Q: The target is an ACT domain-containing protein from Pedobacter.

Target sequence: MSRYITIISTIIESGSDTGLIALAAAGLQDISEWSIDLEDCDKVIRIVSAKDISNEFCEKLALFGIKASVMQIFDDRYHLM

Starting nanobody, numbered sequentially: QVQLQESGGGLVQPGGSLRLSCAASGSIDSRSAMGWYRQTPGNQRELVATIIGSDLTDYADSLKGRFTISRENAENTVYLQMNSLKPEDTAIYYCKYMKRLSENRARAYWGQGTQVTVSS

Computed backbone of the complex, before any changes:
Amino acid sequence: MSRYITIISTIIESGSDTGLIALAAAGLQDISEWSIDLEDCDKVIRIVSAKDISNEFCEKLALFGIKASVMQIFDDRYHLM
Amino acid sequence: QVQLQESGGGLVQPGGSLRLSCAASGSIDSRSAMGWYRQTPGNQRELVATIIGSDLTDYADSLKGRFTISRENAENTVYLQMNSLKPEDTAIYYCKYMKRLSENRARAYWGQGTQVTVSS
């Protein structure tokens, strides 16, 4: 079974942006977990999903006004893509 | 361990309405997302609607205006009001609960699904 881990850097401009990140993740059926490191200057988001959802997730964030870029994608067994 | 209890599915004529409900077990957390997805045979699940808290919502574009998601936080329950139903809405409807494990982490749980059939 495929398992992707996507690492995304963000620019978060307000405290309410984590709610929008949660809404974006909730709208994609392939996402099974997410986390964010708020102590990191890049506010790194880690997403676990069944498919490569990096484009869809970043597009969703952009609709909410959140600038994001993909740092890394690991597929099945944590191989670098 | 999260248990999801779905209800409200069934057979309805075109133009009719149904209201689905889904209750998640465990502690009430308004930060959690709850929502509905649907699946027809041979296709991937698709978004119907999601909600965080009582009013932060996201809908599939094609379903806006006919379907309304709402949430009753006191019982950790989400509802989907489906109006003006069409045969194309026939599917298994799955509840999804994106539980917050902490302020910074969440995990998805899925219901077993409830069948909605729209036919004359």

A: Every structure here is computed, and every statement about binding rests on calculation rather than experiment.

Q: What happens when the binder's Ala106 changes to Leu?

A: A large loss is predicted. Ala106, in CDR3, lies against the target's Trp34 and pairs with its backbone. With Leu, no reliable complex emerges, perhaps because a branched side chain fits poorly beside that ring.

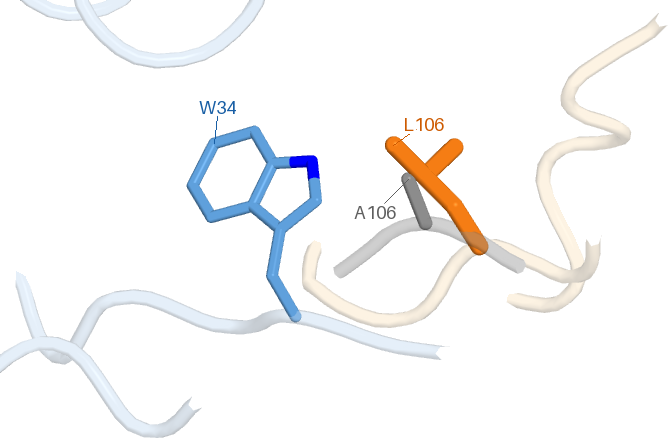
Ala106 to Leu near Trp34, with the old side chain gray, the new one orange and target residues blue. Here and below, any dashes link polar atoms that lie close in one sampled model; the text goes by what most predictions agree on, which may be fewer bonds.

Q: What about Leu56 to Tyr with Met98 to Leu?

A: This variant is expected to be a much weaker binder. Leu56 in CDR2 rests on the target's Leu23, while Met98 in CDR3 grazes its Ala25, Ala26, Ile31 and Trp34. The variant's placement is uncertain, and either change could be responsible.

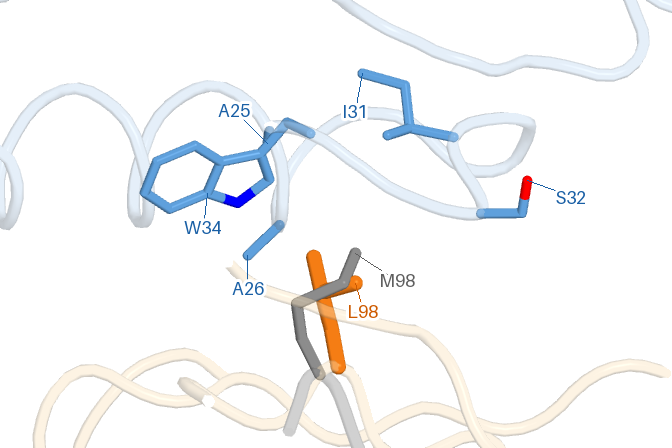
Met98 to Leu near the target's Ala25, Ala26, Ile31 and Trp34.

Q: And Asn104 to Thr?

A: That brings a predicted gain and becomes the best design so far. Both residues pair with the backbone of the target's Ile36 and touch Ile36 and Leu38, so the contacts don't explain it. Threonine's preference for strand geometry may help this stretch of CDR3.

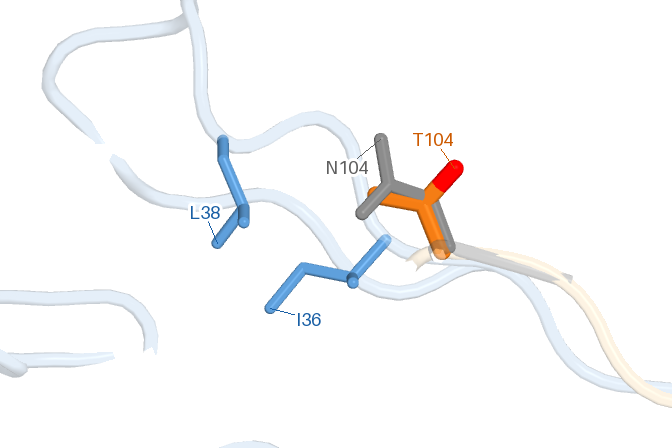
Asn104 to Thr beside the target's Ile36 and Leu38.

Q: With Thr104 kept, how does Thr50 to Arg fare?

A: Much weaker binding is expected. Thr50 in CDR2 sits against Ala26 of a target helix. Arg yields no dependable model, plausibly because a long, charged side chain suits this nonpolar patch badly.

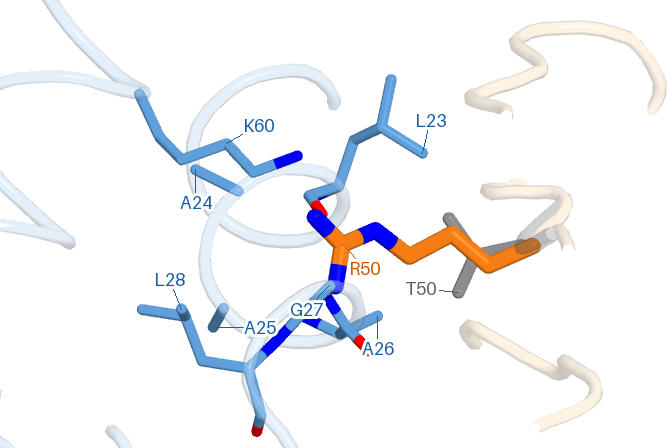
Thr50 to Arg, overlaid on the earlier pose, near the target's Leu23, Ala26, Gly27 and Lys60.

Q: Thr57 to Tyr together with Arg100 to Phe?

A: The pair gives a large predicted loss. Thr57 in CDR2 only brushes the target's Leu23, and Arg100 in CDR3 leans on its Trp34. With both aromatic rings added, the binding arrangement is unresolved, and their effects cannot be separated.

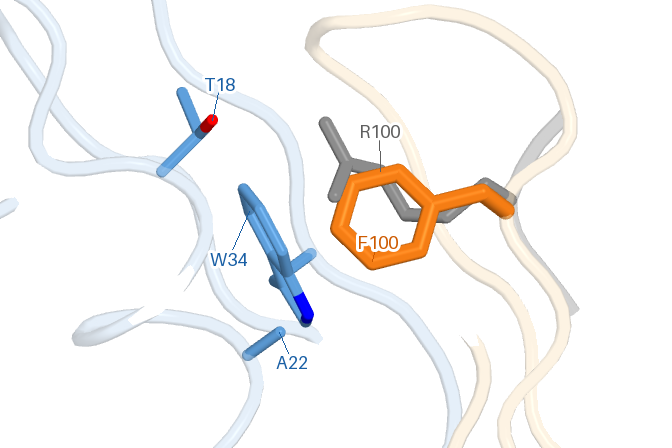
Arg100 to Phe near the target's Thr18, Ala22 and Trp34.

Q: What does Thr50 to Leu do?

A: It is expected to make a stronger binder, and is carried forward. Leu keeps the contact with the target's Ala26 and also reaches Leu23, probably covering the nonpolar helix face better. Nearby, the binder's Tyr37 replaces its Leu47 against the target's Gly27, and its Lys96 trades a hydrogen bond to the Ile31 backbone for one to Ala26.

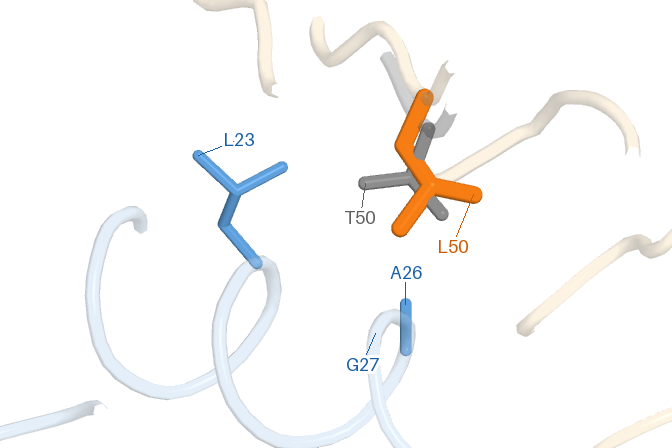
Thr50 to Leu beside the target's Leu23, Ala26 and Gly27.

Q: Arg105 to Ile combined with Ala106 to Leu?

A: Predicted binding falls sharply. These CDR3 residues lie along the target's strand at Ser35 and Trp34, and the variant has no trustworthy placement. Leu106 already caused a large predicted loss alone, so this says little about Ile105.

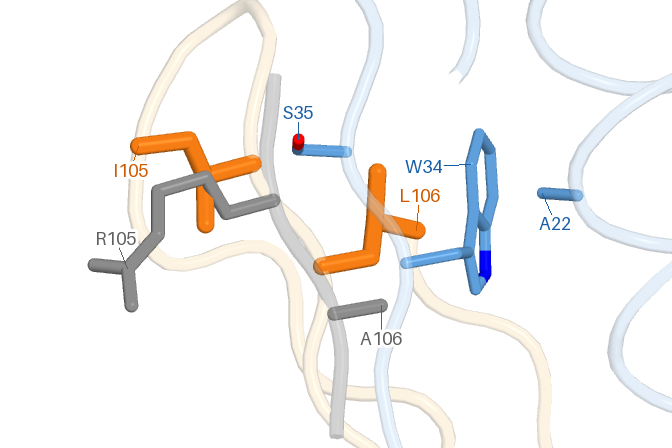
Arg105 to Ile and Ala106 to Leu near the target's Ala22, Trp34 and Ser35.

Q: Leu56 to Tyr with Arg100 to Lys?

A: The expectation is a far weaker binder. Leu56 now touches the target's Leu20 and Leu23, and Arg100 its Trp34, but the variant cannot be placed with confidence. Tyr56 appears in both this pair and an earlier predicted loss, which casts suspicion on its bulk without isolating it.

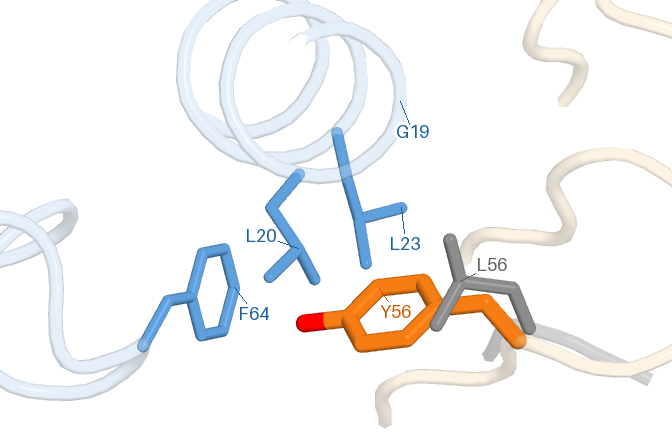
Leu56 to Tyr, overlaid on the earlier pose, near the target's Gly19, Leu20, Leu23 and Phe64.

Q: Leu50 to Gly alongside Arg100 to Asn?

A: A steep loss is predicted. Gly removes the side chain covering the target's Leu23 and Ala26, while Asn shortens the one meeting Trp34. No convincing complex forms in the model. Lost helix coverage is a plausible cause, though either change may contribute.

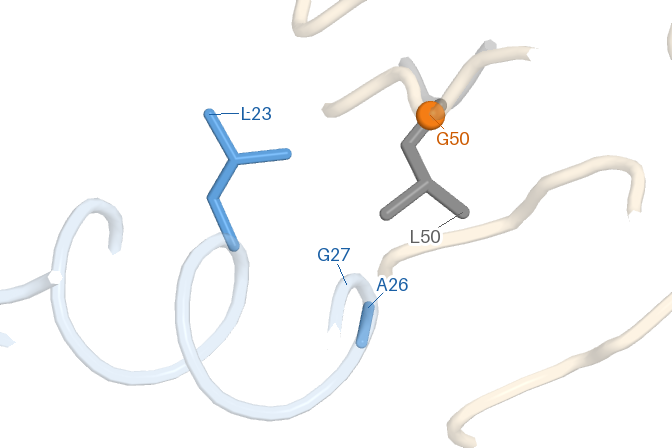
Leu50 to Gly near the target's Leu23, Ala26 and Gly27.

Q: How about Met98 to Arg?

A: It is expected to bind far more weakly. Met98 now nestles between the target's Ala26 and Trp34, where helix and strand meet. Arg leaves the pose uncertain, possibly because it forces a charge into nonpolar surroundings.

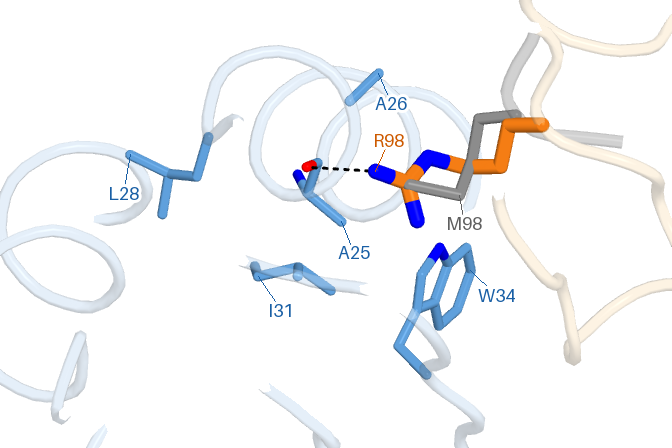
Met98 to Arg near the target's Ala25, Ala26, Ile31 and Trp34.

Q: Ala33 to Pro with Ile52 to Leu?

A: Together they give a predicted gain, and both join the best design so far. In CDR1, Ala33 only skims the target's Ala22 and Ala26, whereas Pro sits against both and Leu23. In CDR2, Leu52 keeps Gly19 but gives up Ala22 and Leu23, and the binder's Leu56 leaves Leu20. The pair seems to redistribute coverage of the helix, and neither change can be credited alone.

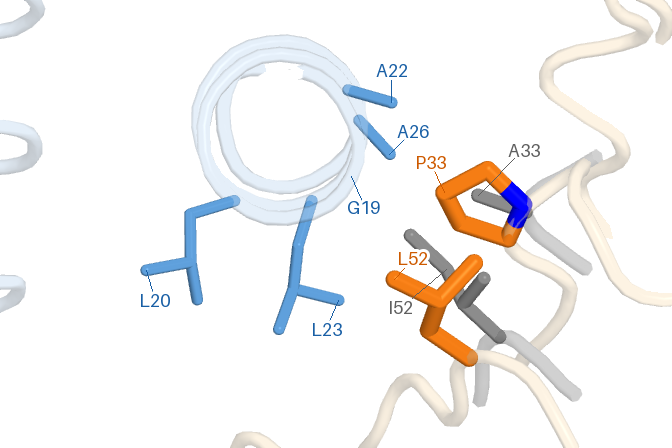
Ala33 to Pro and Ile52 to Leu beside the target's Gly19, Ala22, Leu23 and Ala26.

Q: And Ala106 to Gln?

A: Predicted binding is about the same, so the change is not kept. Gln preserves the backbone pairing and adds a hydrogen bond to the target's Trp34, while the binder's Arg105 gains a salt bridge to Glu33. However, the binder's Met98 and Arg100 lose touch with Trp34, which may offset this. Since Gln fits, size alone is unlikely to explain the Leu result.

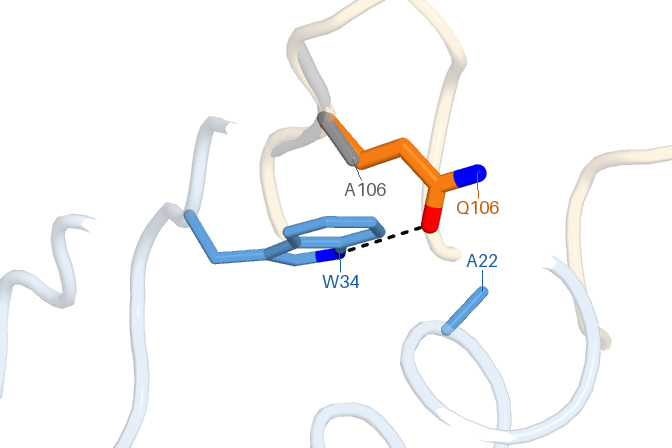
Ala106 to Gln near the target's Ala22 and Trp34.

Q: What if Arg100 to Met accompanies Ala106 to Gln?

A: This variant is expected to be a stronger binder, and both changes are kept. Arg100 had a hydrogen bond to the target's Thr18 and touched Trp34, yet Met makes no lasting contact. Gln106 again bonds to Trp34, Arg105 engages Glu33, and Met98 leaves Trp34. Because Gln106 alone was neutral, Met100 appears to make the difference, at least in its company, though the contacts don't show why.

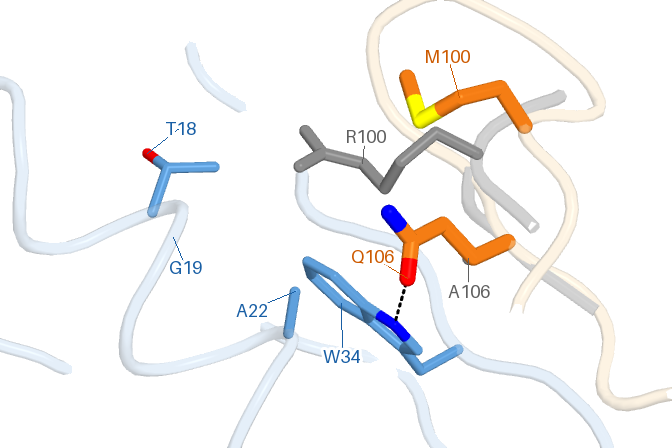
Arg100 to Met and Ala106 to Gln near the target's Thr18, Ala22 and Trp34.

Q: What comes of Lys96 to Asn?

A: The result is a large predicted loss. Lys96 in CDR3 lies against the target's Ala26 and hydrogen-bonds to the backbone of Ala26 and Leu28, at the helix's end. Asn gives no credible pose, probably lacking the reach and positive charge that suit those carbonyls.

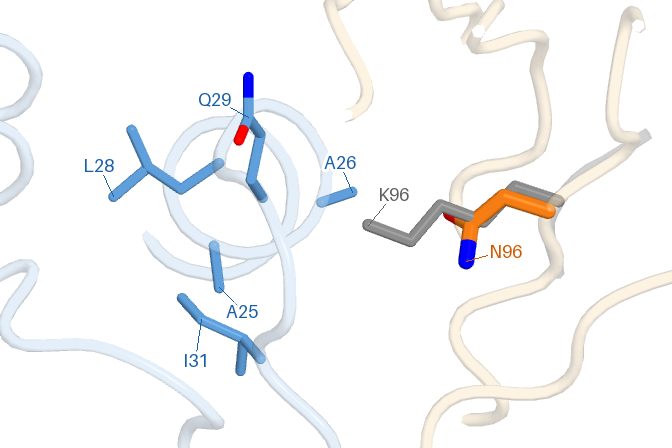
Lys96 to Asn near the target's Ala26, Leu28, Gln29 and Ile31.

Q: Met98 to Val?

A: A much weaker binder is expected. Val still touches the target's Ala26, but the nanobody shifts. Its Pro33 leaves Ala22, and its Tyr37 loses the Ala26 hydrogen bond and the Gly27 contact. New CDR2 contacts with Gly19, Leu23 and Lys60 apparently don't compensate. Methionine's flexible, uncharged chain may be what seats the binder here.

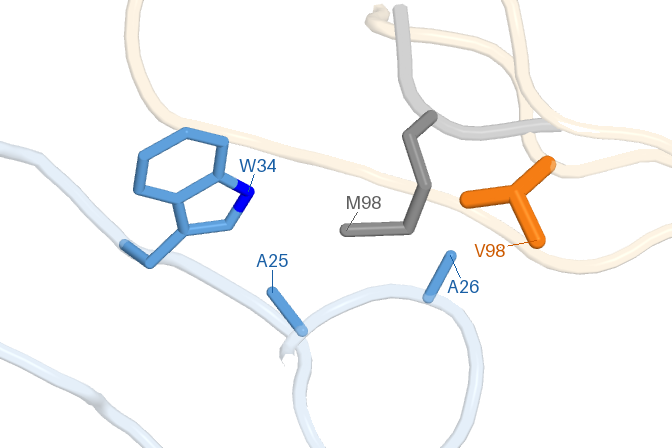
Met98 to Val near the target's Ala25, Ala26 and Trp34.

Q: Leu52 to Arg with Ala108 to Val?

A: These bring a heavy predicted loss. Leu52 meets the target's Gly19, and Ala108 in CDR3 touches Ser32 and pairs with its backbone. The variant has no well-defined pose. Crowding at either site is possible, but neither is isolated.

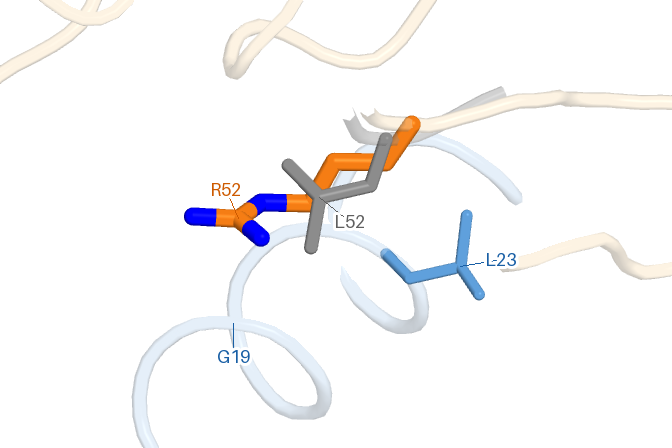
Leu52 to Arg near the target's Gly19 and Leu23.

Q: Which design is best overall?

A: The one combining Ala33 to Pro, Thr50 to Leu, Ile52 to Leu, Arg100 to Met, Asn104 to Thr and Ala106 to Gln. Its modelled interface is confident, and it is expected to be a much stronger binder than the start.

Final sequence: QVQLQESGGGLVQPGGSLRLSCAASGSIDSRSPMGWYRQTPGNQRELVALILGSDLTDYADSLKGRFTISRENAENTVYLQMNSLKPEDTAIYYCKYMKMLSETRQRAYWGQGTQVTVSS

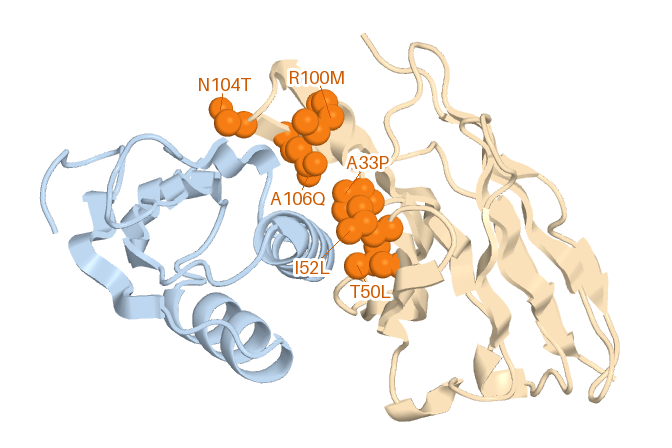
The final complex, with the target pale blue, the binder pale orange and side chains that differ from the start as orange spheres.

Q: What does this target want from a binder?

A: The predictions favor nonpolar coverage of its helix from Gly19 to Ala26, supplied by the binder's Pro33, Leu50, Leu52, Leu56 and Met98. At the helix's end, the binder's Tyr37 and Lys96 donate hydrogen bonds to the backbone.

They also favor pairing CDR3 with the target's strand, through the backbones of Thr104, Gln106 and Ala108 opposite Ile36, Trp34 and Ser32. Position 104 prefers Thr to Asn, and 106 accepts Ala or Gln, with Gln best accompanied by Met100. Salt bridges join the binder's Arg105 and Arg107 to Glu33, and its Asp58 to Lys60.

The predictions argue against Arg at binder position 50, Arg or Val at 98, Asn at 96 and Leu at 106. Tyr56 and the other changes seen only in losing pairs remain suspect, without individual evidence against them.